The binder covered a patch of strands, loops and a short stretch of helix on a thiol-disulfide isomerase or thioredoxin from Chitinophaga. It was a 72-residue minibinder that met this surface mainly through its second and third helices. All structures and outcomes here were computed by a model, and none was checked by experiment.

Target sequence: MKRYLGILLMGVVLTNCGIKETIPDISLQMPDSTSYFNIARIPKGKPLLLIYYQPYCEACRAEWKDIAANMEKLKDVQFCLITDHPYNDMMAFYKNYNLEQYPNVMVGRDSGHVFMRRYKPNATPYNVFFDKGKRYRGGGTTVLNFHQLDSLINKL

Starting binder: GISEEIRKAVEKEARKYLKDDDTYEMFLEHLLEISGYEKEEVVENVIVFMRMAGVDDPEFERFLRREILGEN

Predicted starting complex, target first:
Amino acid sequence: MKRYLGILLMGVVLTNCGIKETIPDISLQMPDSTSYFNIARIPKGKPLLLIYYQPYCEACRAEWKDIAANMEKLKDVQFCLITDHPYNDMMAFYKNYNLEQYPNVMVGRDSGHVFMRRYKPNATPYNVFFDKGKRYRGGGTTVLNFHQLDSLINKL
Amino acid sequence: GISEEIRKAVEKEARKYLKDDDTYEMFLEHLLEISGYEKEEVVENVIVFMRMAGVDDPEFERFLRREILGEN
């Protein structure tokens, strides 16, 4: 009984802290190796999914495969695939899944580890959702399938 | 970097594709912010912005390369 009450009070106190409403300021190293793009400059008007991944992570590959298999139904979603792994590992993933074919998909390397500091993910894939107005709607380590993603997009 | 004259030409051309006023204002701010970058990086940034806005148009991309990079 006391443990549950203490947890509830800590939860309430923590939820009074401001919830981040906007895309964080993260400059990503782009696939051309020399260009950087700041994701805070992604335009409004479409829901945005940030996917923090490791290129050799099995669950990350499974999540992307399901998204790619359903991409015709997801063309109005902005995808931003973020890794802090070395550039060559990012490019191996980029080429293996032919990510350049998708105009609604941005891929980049977070050499500054800003995503890690901001969201503190303890597993990958780590998914962060923003609505059409680029307001934060949630995030976590749940591996998404298409039905879960489609449901979230209809609410964003 | 790109000159103010080139920046204004890019802004004018982008308006043909970016009809939403809020999106266009974001574009103006972004282009000004990156105007000091290397020319190739400016082009890449603009292409990415436009694609994320739902604009994937080869005519616009050719315009960018011509105006910013001097390509034919």

The first mutant combined E33K, E40R and N45H. Binder E33 had formed a salt bridge with target R41, E40 had grazed S35, and N45 had hydrogen-bonded to the Y36 backbone while resting against F37. Predicted binding was far worse than that of the starting design, which was kept. The model could not place the mutant reliably. A lysine facing R41 plausibly turned attraction into repulsion, though any of the three substitutions could have contributed.

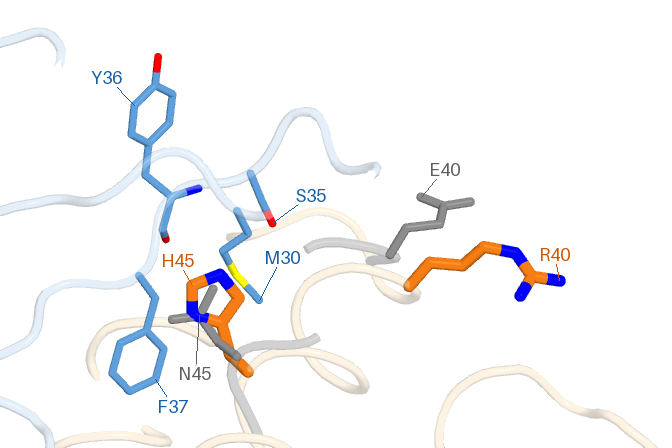
N45H and E40R near target S35, Y36 and F37, with old side chains gray, new ones orange and target residues blue. In every panel, a dashed line is a polar contact in that particular model; the text follows the consensus of the predictions, so the two can differ.

D56I replaced a binder loop aspartate that lay against target P103. Computed binding improved, and this became the best design so far. Isoleucine touched the same proline, and its nonpolar side chain probably suited the ring better than a charge did in this setting.

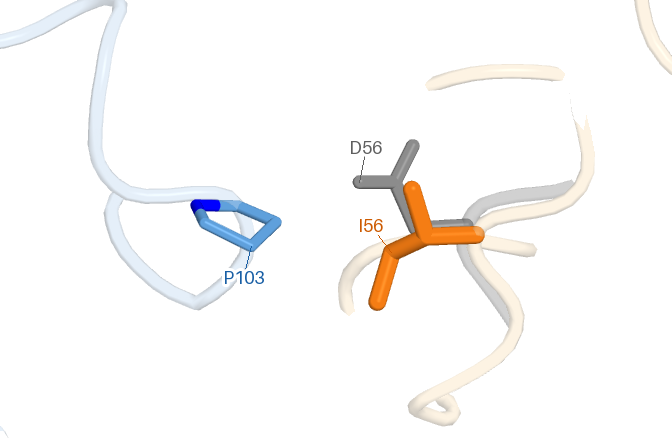
D56I beside target P103.

Next came T23I, M26W, E44Q and A53L. Binder T23 had brushed target P43 and K44, M26 had leaned on both, E44 had touched S35 near the like-charged D32, and A53 had sat against P43. The set was a large predicted setback and was dropped. No dependable complex emerged, perhaps because three larger side chains crowded the P43 loop.

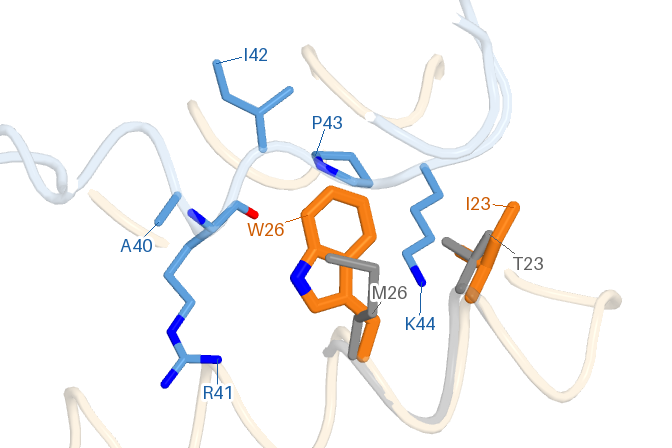
M26W and T23I overlaid on the earlier pose, near target R41, P43 and K44.

N45I, V48P, M52E and A53Q all fell in the binder's third helix. Besides the contacts of N45 and A53, they involved V48, against target F37 and M106, and M52, nestled among I42, P43, Q78, N104 and M106. Modelled binding was far worse than that of the best design so far, and the pose was uncertain. Proline may have disrupted the helix, and glutamate would have been costly to bury in methionine's place.

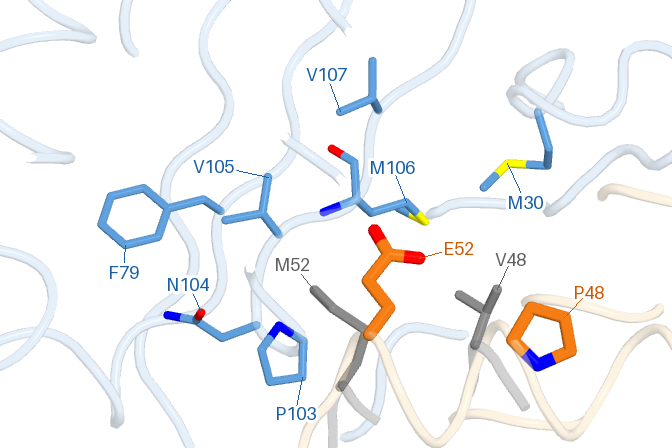
M52E and V48P overlaid on the earlier pose, near target P103, N104 and M106.

M26E alone changed the binder methionine lying across target P43 and K44. Predicted binding deteriorated sharply, and methionine stayed. With no reliable pose, the cause was unclear, but this version of the binder may have depended on that nonpolar contact.

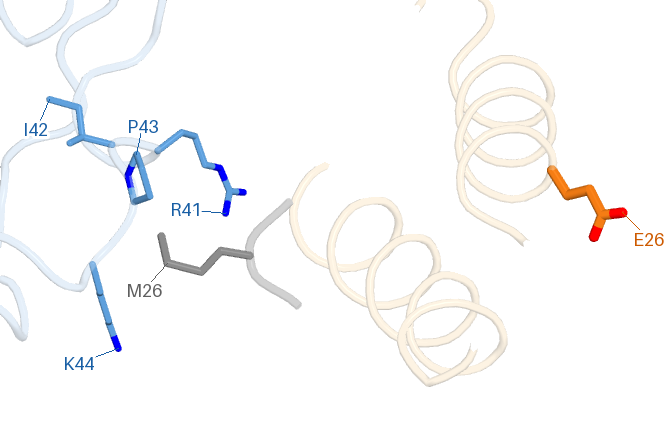
M26E overlaid on the earlier pose, beside target P43 and K44.

M26Q put a neutral amide in place of the same methionine. It was a major setback for computed binding and was also discarded. The model again found no convincing placement, suggesting that charge alone had not been glutamate's problem.

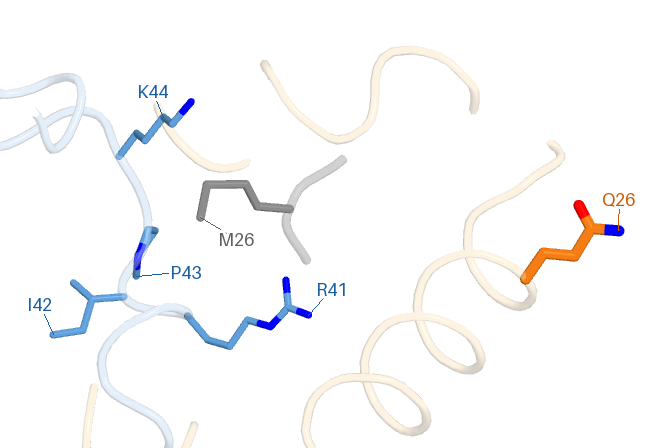
M26Q overlaid on the earlier pose, beside target P43 and K44.

Y37L, E44Q and F49W were tried together. Binder Y37 had made no lasting target contact, E44 had sat near target D32, and F49 had rested on P43. Predicted binding was better than that of the best design so far, and all three were carried forward. W49 reached F37 as well as P43 and hydrogen-bonded to the R41 backbone, which phenylalanine's side chain cannot do. Q44 kept the S35 contact without the like-charge pairing, L37 stayed off the interface, and M26 lost touch with P43. The added contacts or the removed repulsion could have explained the gain.

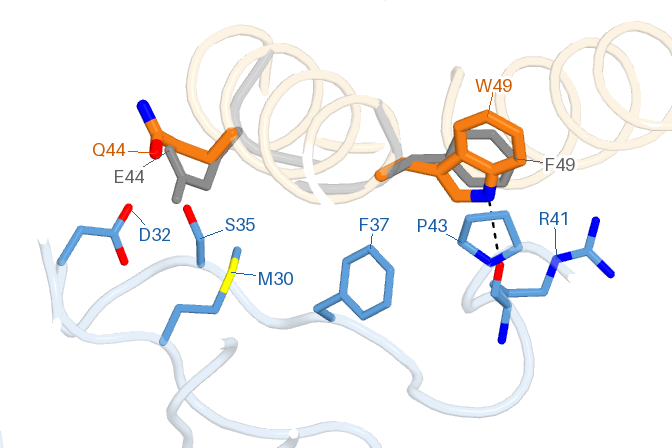
F49W and E44Q with target D32, S35, F37, R41 and P43.

The next mutant carried M26E, H30F and I56D, where the binder had touched target K44, R41 and P103, respectively. Modelled binding fell steeply, and none was kept. No trustworthy pose was found. Phenylalanine may have suited R41 less well than the polar histidine, but M26E could have accounted for the loss by itself.

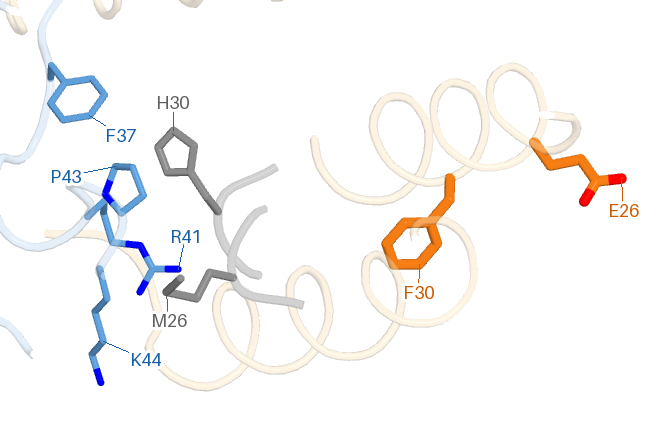
H30F and M26E overlaid on the earlier pose, near target R41, P43 and K44.

M26E was then tested alone in the W49 background, where methionine touched only target K44. It was a large setback for predicted binding, so M26 remained. The complex was again poorly defined, and a nearby lysine was apparently not enough to favor an acid.

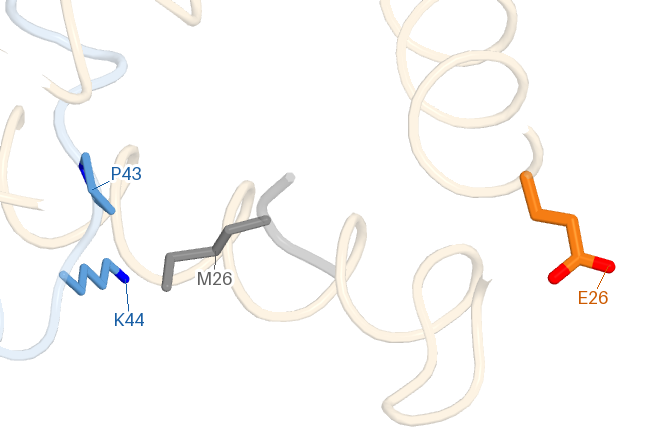
M26E overlaid on the earlier pose, next to target P43 and K44.

E33D, N45D, W49D and G54A altered the binder's salt bridge to target R41, its hydrogen bonds from N45 and W49, and a glycine skimming K46. Computed binding was far worse than that of the best design so far, which stood. The mutant could not be positioned with confidence. Aspartates are poor partners for backbone carbonyls, and losing tryptophan probably uncovered the nonpolar surface of F37 and P43.

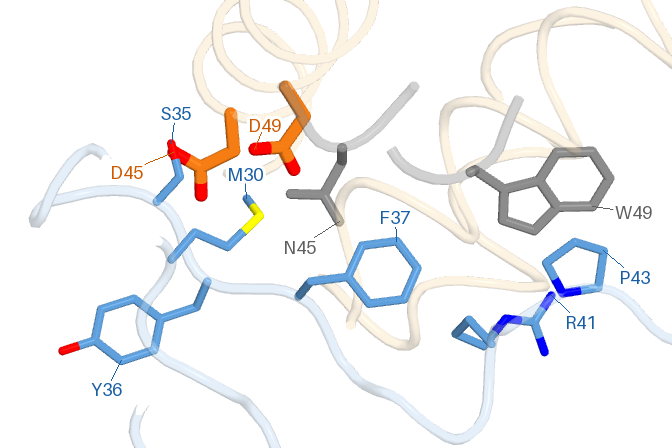
W49D and N45D overlaid on the earlier pose, near target Y36, F37, R41 and P43.

V48F, R51I and I56M replaced the binder valine against target F37 and M106 and two residues against P103. Predicted binding dropped heavily, and the mutant was set aside. The binder moved to another site, with F48 against target R137, G138, G139, L152 and L156, I51 against Q148, S151, L152 and K155, and M56 against K155. Phenylalanine may have been too large for valine's niche.

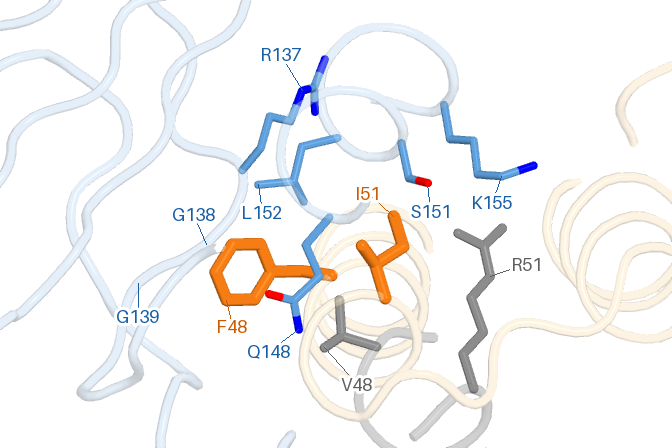
V48F and R51I near target R137, Q148, L152 and K155, with the old binder overlaid on the new pose.

I56L exchanged the binder isoleucine on target P103 for its isomer. The change was neutral for modelled binding, and isoleucine was retained. Leucine made no persistent contact and M52 lost target I42, but binder R51 gained hydrogen bonds to the backbones of P103 and V105, possibly offsetting those losses.

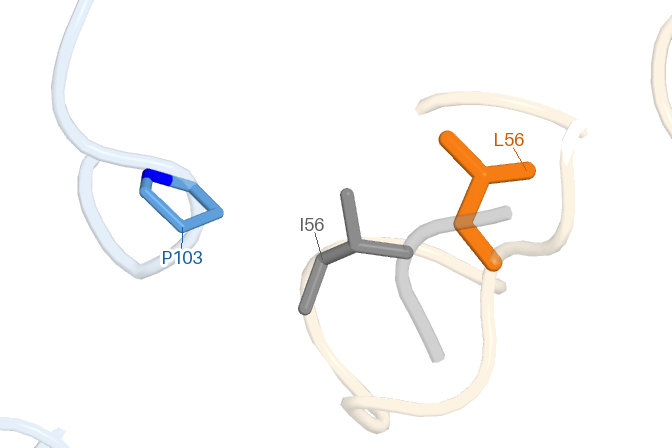
I56L near target P103.

E33V, Q44L and A53E changed binder residues touching target R41, S35 and P43, respectively. Predicted binding was far worse than that of the best design so far, and they were rejected. No reliable arrangement emerged. Valine could not form the salt bridge, and glutamate probably fitted poorly where alanine had met proline.

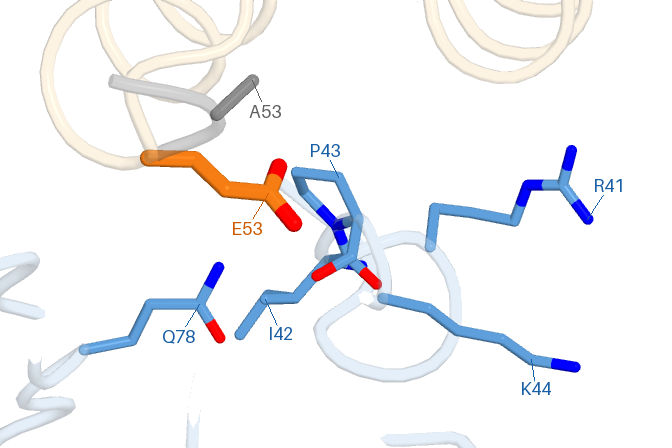
A53E overlaid on the earlier pose, near target I42, P43 and Q78.

Another mutant combined M26E, L32K, G36S and I56D. Binder M26 had touched target K44 and I56 had touched P103, while L32 and G36 had no stable target contacts. Computed binding improved, and all four entered the best design so far. E26 lay against P43 and hydrogen-bonded to the K44 backbone, D56 touched P103, and K32 and S36 stayed clear of the target. The contacts did not explain this, since M26E alone had been harmful and isoleucine had earlier beaten aspartate. K32 or S36 may have acted through the binder's own structure, but neither was tested separately.

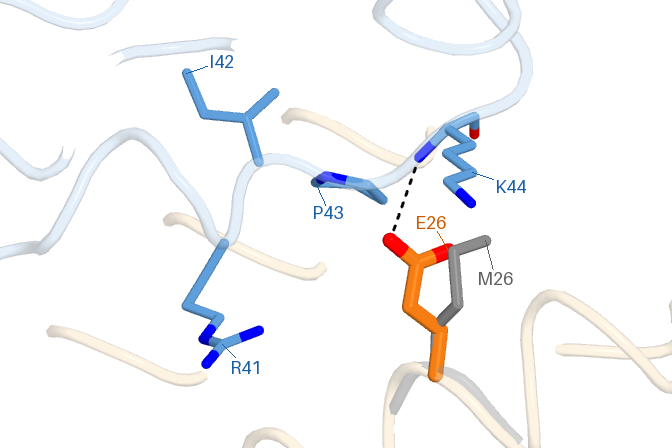
M26E beside target P43 and K44.

E26Q, Q44E, W49F and E61K followed. Binder E26 had engaged target P43 and K44, Q44 had touched S35, W49 had spanned F37, R41 and P43, and E61 had no regular partner. Together they made little difference to predicted binding and were not adopted. Q26 kept the K44 backbone hydrogen bond, E44 again neighbored D32, F49 touched only P43, and K61 remained off the interface. Binder R51 traded its packing against P103 for hydrogen bonds to the P103 and V105 backbones, which may have compensated.

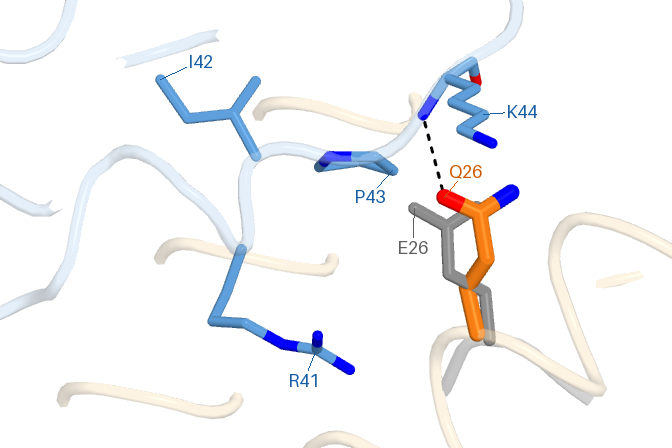
E26Q beside target P43 and K44.

G54I replaced the binder loop glycine at the edge of target K46. Modelled binding was worse than that of the best design so far, and glycine stayed. Isoleucine did settle against K46, but its branched side chain may have strained a turn that needed glycine's flexibility.

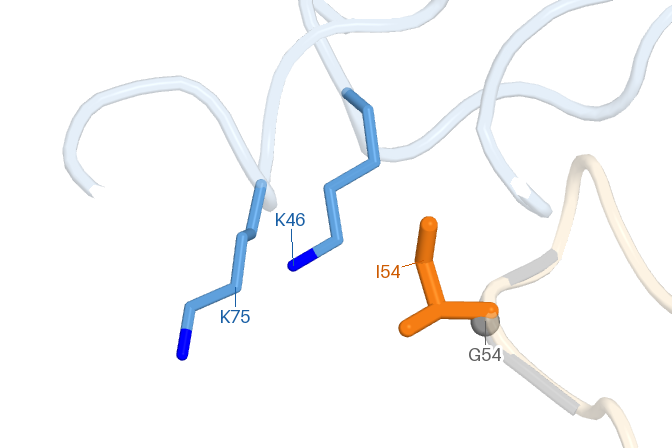
G54I near target K46 and K75.

The best design overall carried M26E, L32K, G36S, Y37L, E44Q and F49W, with position 56 back at aspartate. Its interface was modelled with confidence, and its predicted binding was far better than at the start.

Final binder: GISEEIRKAVEKEARKYLKDDDTYEEFLEHLKEISSLEKEEVVQNVIVWMRMAGVDDPEFERFLRREILGEN

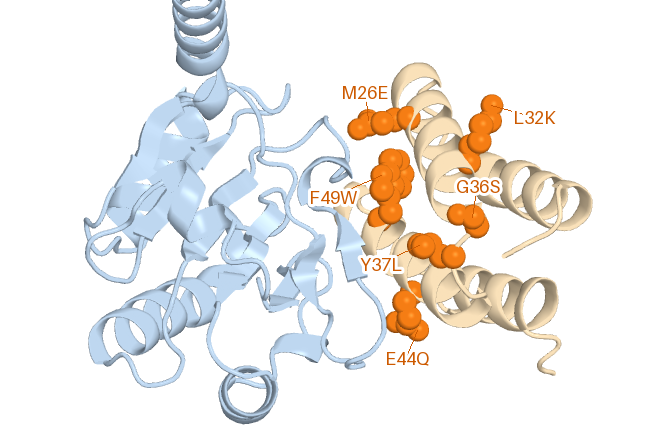
The final complex, with the target pale blue, the binder pale orange and the side chains that differ from the start as orange spheres.

For this target, the predictions favored a nonpolar center on the binder's third helix: a compact V48 against target F37 and M106, an aromatic at 49 against P43, a flexible M52 between P43, Q78 and M106, and a small A53. Around it they favored E33 and H30 at target R41, E41 and N45 hydrogen-bonding to the Y36 backbone, and R51 by P103. Much of this rested on retained contacts or grouped substitutions. W49 and a neutral Q44 near target D32 belonged to the best design, although reverting both alongside other changes was tolerated.

Positions 26 and 56 depended on context, with glutamate or glutamine at 26 working only in designs that also carried K32, S36 and D56. The predictions argued against isoleucine at 54 and, less directly, against losing the glutamate opposite R41, placing acids at 49, 52 or 53, or putting proline or a bulky ring at 48.